The target was mannose-6-phosphate isomerase from Synechococcales, although the sequence used may represent only one domain of the protein. Its sequence was: MALETRQNRPWGWFEILGAADGYLVKRLCIHAGQRISLQRHNHRDEHWLVVAGQGELECDGQVIVAGPGTSLAVPRRAVHRISAGASDLILVEVQLGAPLSETDIERLADDYGRSIP

The binder was a 125-residue nanobody that began as: QVQLVESGGGSVQAGGSLRLSCAASGNISNILTMGWFRQGPGKEREGVASIYVYVGNTYYTDSVKGRFTISQDNAKNTIYLQMNSLKPEDTAMYFCAGAEVIERIERNPDYVDYWGRGTQVTVSS

The site combined strand residues of the target, including Ile16, Gly18 and Ala19, with loop residues near the N terminus and from Ala98 to Thr103. In the starting model, the nanobody's CDR1 lay against both loop regions, CDR2 reached from the N-terminal segment to the strand, and CDR3 ran alongside target Pro99 to Ser101. Residues are numbered sequentially along each chain, without an antibody numbering scheme. All structures were modeled, and every statement about binding is a prediction drawn from them, not a measurement. Each design was made from, and compared with, the best one so far, termed the incumbent.

The first design, E103D/Y111N, was computed to be unfavorable. In the starting nanobody, Glu103 sat near the like charge of target Asp21, and Tyr111 rested on target Pro99. The variant could not be placed reliably. Loss of the aromatic ring against proline was a plausible cost, but the two CDR3 swaps could not be separated here.

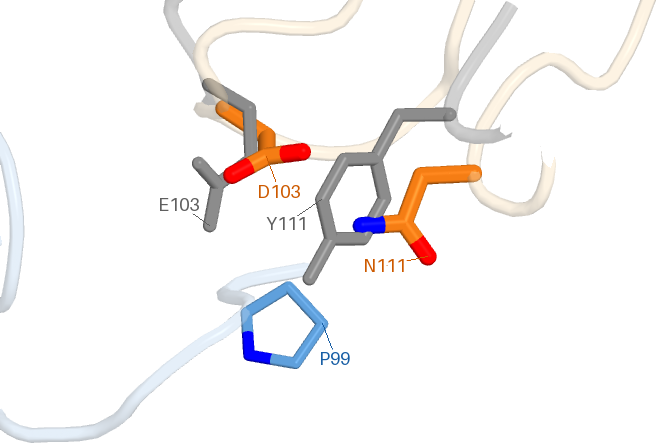
The E103D/Y111N swaps beside target Pro99, with old side chains in gray, new ones in orange and target residues in blue. Here and below, any dashes link polar atoms that lie close in one sampled model; the discussion ignores those that don't recur across predictions.

S29R/L32A, in CDR1, gave a predicted gain and became the incumbent. Binder Ser29 had lain against target Met1, and Leu32 against target Glu102, whereas neither replacement held a steady contact. Binder Tyr54 also lost its packing against target Glu4. These lost contacts did not explain the improvement, and neither swap could be credited alone.

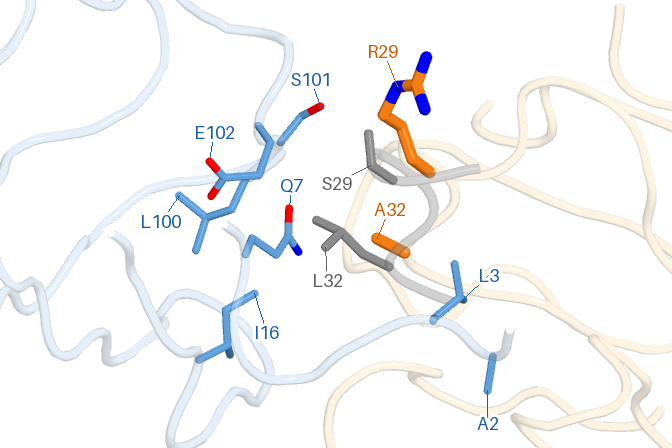
S29R/L32A, with target residues including Ala2, Leu3 and Glu102.

With E103D alone, predicted affinity was lower. In the incumbent, Glu103 only grazed target Ala98 and Pro99, and the shorter aspartate grazed just Pro99. Since the charge was unchanged, side-chain reach or the conformation of CDR3 may have mattered, although such faint contacts offered little evidence.

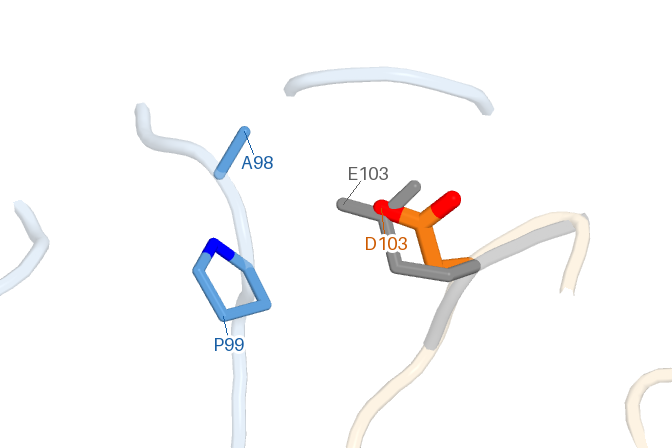
E103D beside target Ala98 and Pro99.

The CDR1 swap I31V was predicted to be tolerated, with no advantage over the incumbent. Binder Ile31 had no stable partner on the target, and valine merely brushed target Ala2. Binder Ile28 also came to rest against Ala2, to no evident benefit, and the swap was not kept.

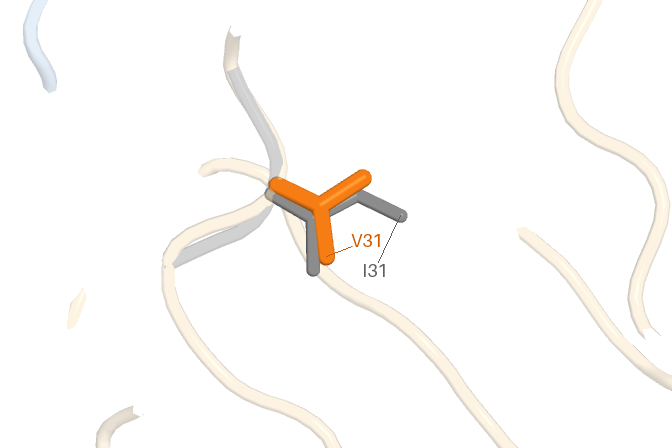
I31V, with no target residue near enough to be drawn.

A large predicted loss followed Y54G/V55Y in CDR2. Binder Tyr54 had hydrogen-bonded to target Gln7 and packed against Ile16, while binder Val55 lay over target Gly18. The variant yielded no dependable model of the complex. Glycine may have loosened the loop, or tyrosine may have been too bulky where valine had approached the strand closely.

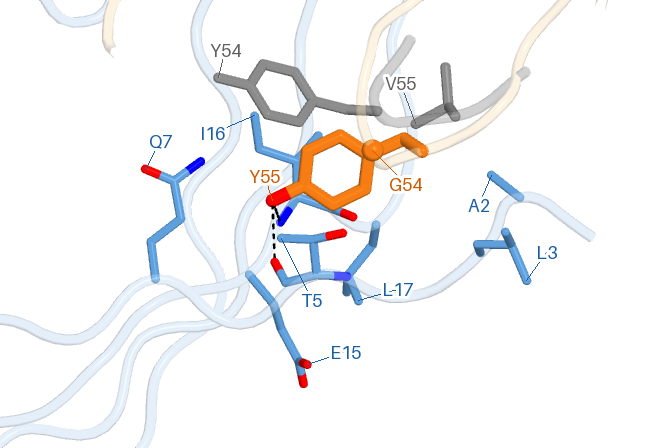
Y54G/V55Y, with target residues including Gln7, Ile16 and Leu17.

Y54S left predicted affinity about the same and was not carried forward. Serine gave up the hydrogen bond to target Gln7 but still touched Ile16, while binder Val55 gained packing against Ile16 and framework Asn77 against target Leu3. The ring at position 54 thus appeared dispensable, suggesting that the preceding loss arose from the glycine, the tyrosine at 55, or their combination.

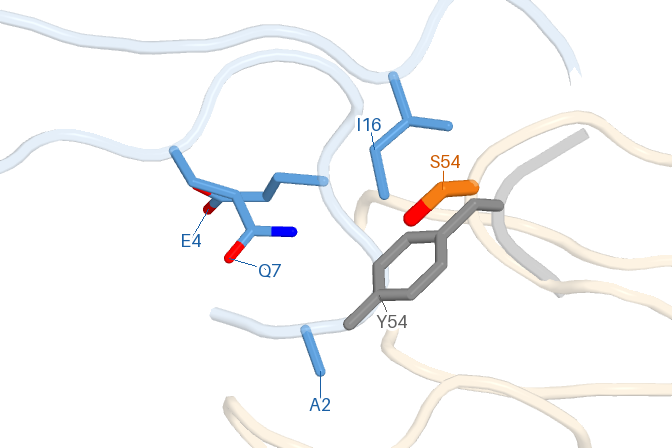
Y54S among target Ala2, Glu4, Gln7 and Ile16.

The design N57S/V101T was predicted to be damaging. In the incumbent, Asn57 of CDR2 hydrogen-bonded to the backbone of target Ala19, and Val101 of CDR3 lay against target Pro99. The new contacts could not be assigned with confidence. Serine might have been too short to reach the backbone, and threonine would have brought a hydroxyl into a nonpolar contact, but either swap could have been responsible.

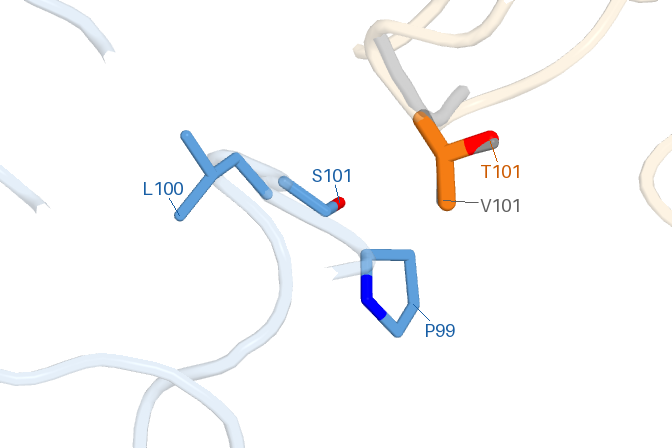
V101T beside target Pro99, Leu100 and Ser101.

For V101L/I102M, at adjacent CDR3 positions, predicted affinity was far lower. Beside the contact of Val101 with target Pro99, binder Ile102 had packed against target Ala19 and Leu24 and formed a backbone-to-backbone hydrogen bond with Leu100. No trustworthy placement emerged for the variant. Both swaps preserved hydrophobicity but removed branching next to the backbone, so side-chain shape probably mattered somewhere in this pair.

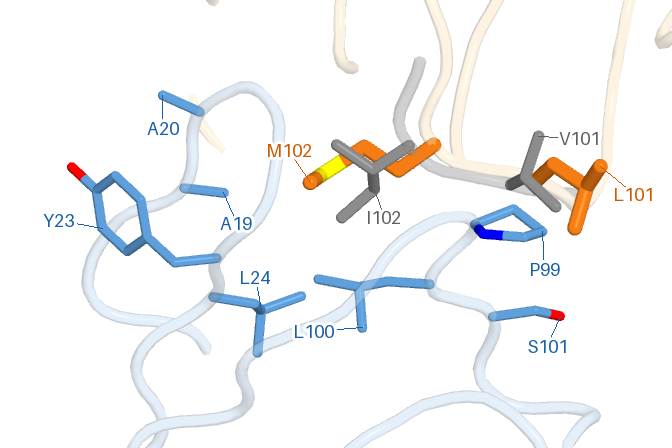
V101L/I102M, with target residues including Ala19, Leu24, Pro99 and Leu100.

I28S/E103D was computed to be unfavorable. Ile28 of CDR1 had no persistent target contact in the incumbent, Glu103 only skimmed target Ala98 and Pro99, and the variant's position on the target was uncertain. Because E103D had already produced a predicted loss alone, the result said little about serine at position 28.

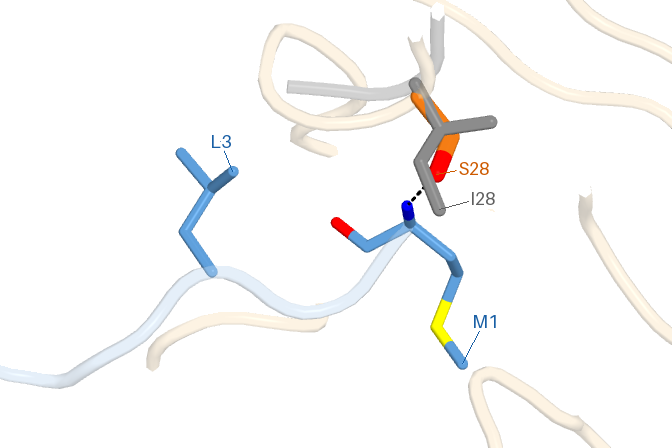
I28S near target Met1 and Leu3.

The CDR2 pair Y52W/N57R was computed to be neutral, and the incumbent stood. Binder Tyr52 had hydrogen-bonded to target Asp21, whereas tryptophan lay against Ala19 and Ala20, perhaps trading a polar interaction for comparable nonpolar contact. Arg57 preserved the hydrogen bond that asparagine had made to the backbone of target Ala19. Elsewhere, binder Arg29 came near the like charge of target Arg9.

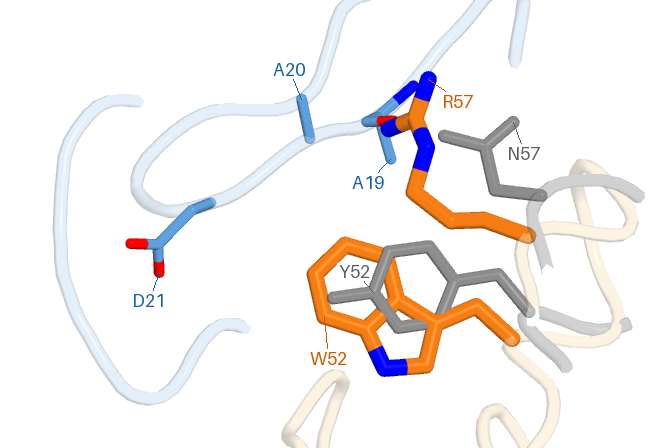
Y52W/N57R beside target Ala19, Ala20 and Asp21.

Y59W/I102V brought neither a predicted gain nor a loss and was set aside. Position 59 of CDR2 held no steady contact with either ring. Binder Val102 kept the backbone hydrogen bond to target Leu100 and packed against that residue in place of Ala19 and Leu24, and binder Arg29 again approached target Arg9. A smaller hydrophobic residue at 102 therefore seemed acceptable while the backbone pairing survived.

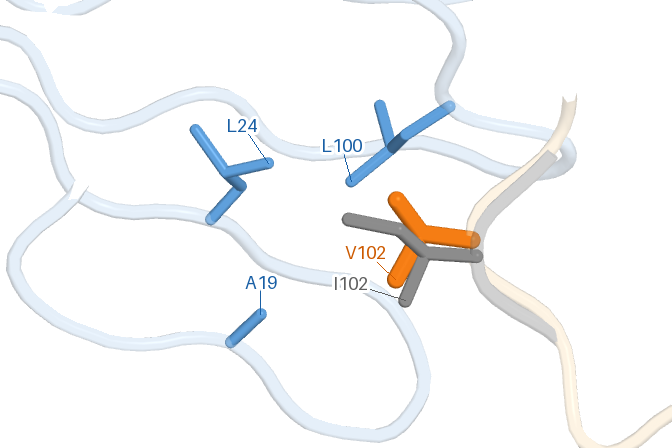
I102V among target Ala19, Leu24 and Leu100.

With I31R, the outcome was a predicted loss. Binder Ile31 had no regular contact to lose, and the arginine variant could not be positioned reliably, so contacts did not account for the result. Given the tolerance of valine, a long, charged side chain may have disturbed the packing of CDR1 itself.

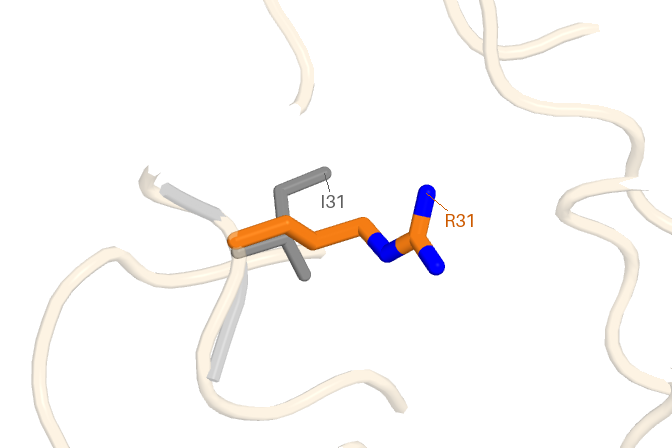
I31R, with no target residue within drawing distance.

Y54F was predicted to be tolerated but did not displace the incumbent. Lacking the hydroxyl, phenylalanine lost the hydrogen bond to target Gln7, yet it stayed against Ile16 and also reached Leu3 and Glu4. Binder Asn77 likewise gained contact with Leu3. Together with Y54S, this suggested that the Gln7 bond was replaceable, while contact with Ile16 was common to the tolerated residues.

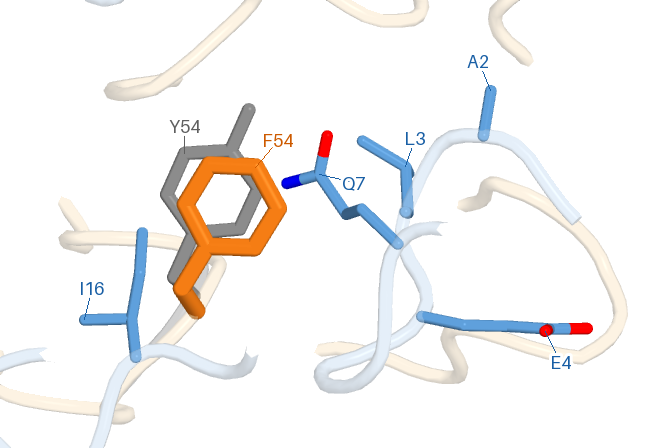
Y54F, with target residues including Leu3, Glu4, Gln7 and Ile16.

Predicted affinity was lower for R29S/E103W, which restored the starting serine in CDR1 and placed a large aromatic residue in CDR3. Binder Arg29 had lacked a steady partner, and Glu103 had only light contact with target Ala98 and Pro99. With no reliable model of the variant, the cause remained unresolved, although every design that replaced Glu103 had fared worse.

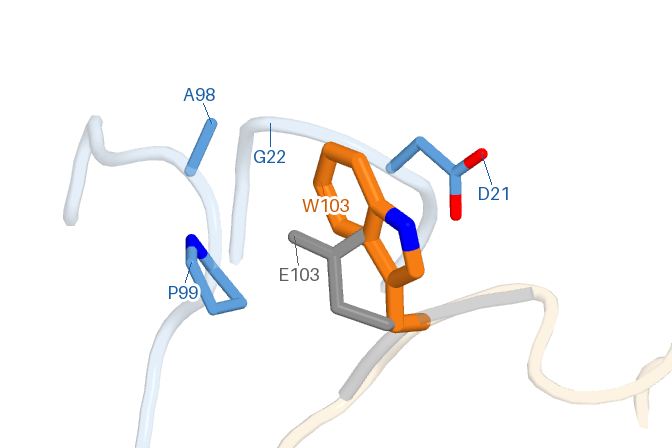
E103W near target Asp21, Gly22, Ala98 and Pro99.

I31L made no appreciable difference to predicted affinity and was not retained. Like isoleucine, leucine formed no lasting target contact. Nearby, binder Ile28 met target Leu3, binder Arg29 met target Met1, and framework Asn77 hydrogen-bonded to the Leu3 backbone, all without net benefit. Position 31 thus appeared to accept aliphatic residues more readily than arginine.

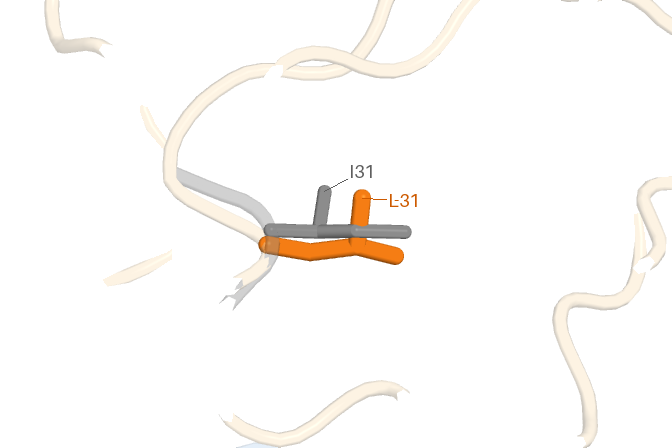
I31L, with no target residue close enough to appear.

The swap I102Y was predicted to be advantageous, and this design became the incumbent. Tyrosine retained the contacts of isoleucine with target Ala19 and Leu24, kept the backbone hydrogen bond with Leu100, and extended to Ile16. The ring probably covered this hydrophobic strand surface more fully. Binder Glu103 also settled against target Pro99. The gain came even though binder Tyr52 lost its hydrogen bond to target Asp21 and binder Arg29 moved near target Arg9.

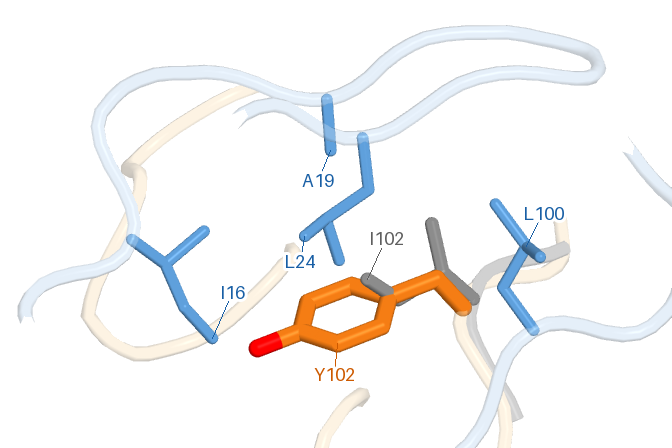
I102Y among target Ile16, Ala19, Leu24 and Leu100.

On that background, N30D/Y52M gave higher predicted affinity and was adopted. Asp30 of CDR1 lay against target Thr103 as asparagine had, and Met52 of CDR2 lay against target Ala19 as tyrosine had in the incumbent. Binder Glu103 came close to the like charge of target Asp21. Flexible, nonpolar methionine may have suited a position that no longer made a hydrogen bond, but the contacts gave no clear explanation, and neither swap was tested alone.

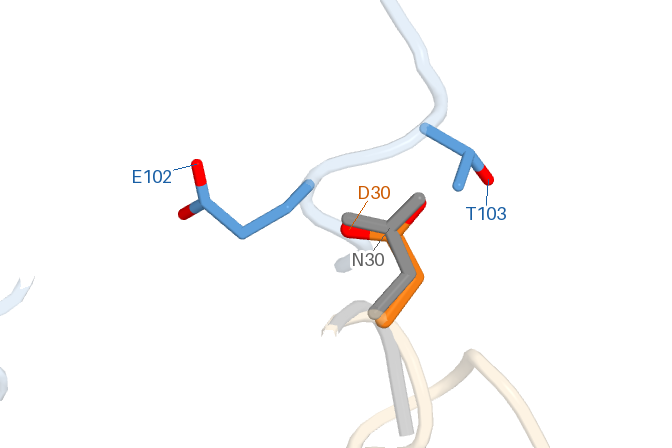
N30D beside target Glu102 and Thr103.

The best design overall therefore carried S29R/N30D/L32A/Y52M/I102Y. Its predicted affinity was far higher than that of the starting nanobody, and its interface was modeled with moderate confidence. Its sequence was: QVQLVESGGGSVQAGGSLRLSCAASGNIRDIATMGWFRQGPGKEREGVASIMVYVGNTYYTDSVKGRFTISQDNAKNTIYLQMNSLKPEDTAMYFCAGAEVYERIERNPDYVDYWGRGTQVTVSS

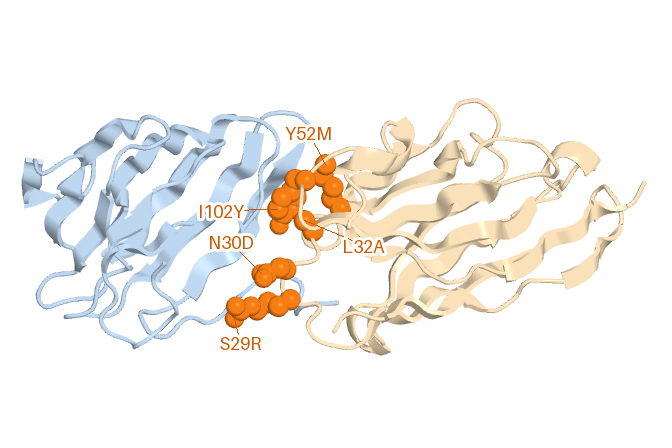
The whole final complex, with the target in pale blue, the binder in pale orange and side chains that differ from the start as orange spheres.

Taken together, the predictions favored a binder that paired its CDR3 backbone with target Leu100 and Ser101 while covering the hydrophobic surface around Ala19 and Leu24. Tyrosine at binder position 102 was the only swap to give a predicted gain on its own, with isoleucine and valine serving less well. Around target Pro99, the predictions favored retaining binder Val101, Glu103 and Tyr111, although only the glutamate was tested singly. In CDR2, they favored a residue at 54 able to touch target Ile16, whether aromatic or serine, a compact valine at 55, and a donor at 57 able to reach the Ala19 backbone. Binder Arg29 with Ala32, and Asp30 with Met52, were supported only as pairs.

The changes to avoid were aspartate at binder position 103, arginine in place of an aliphatic residue at 31, and above all the combinations Y54G/V55Y and V101L/I102M. Extra contacts with the target's N-terminal segment brought no predicted benefit. Like charges remained close in the best model, binder Arg29 to target Arg9 and binder Glu103 to target Asp21, so such proximity alone was not grounds for rejecting a design.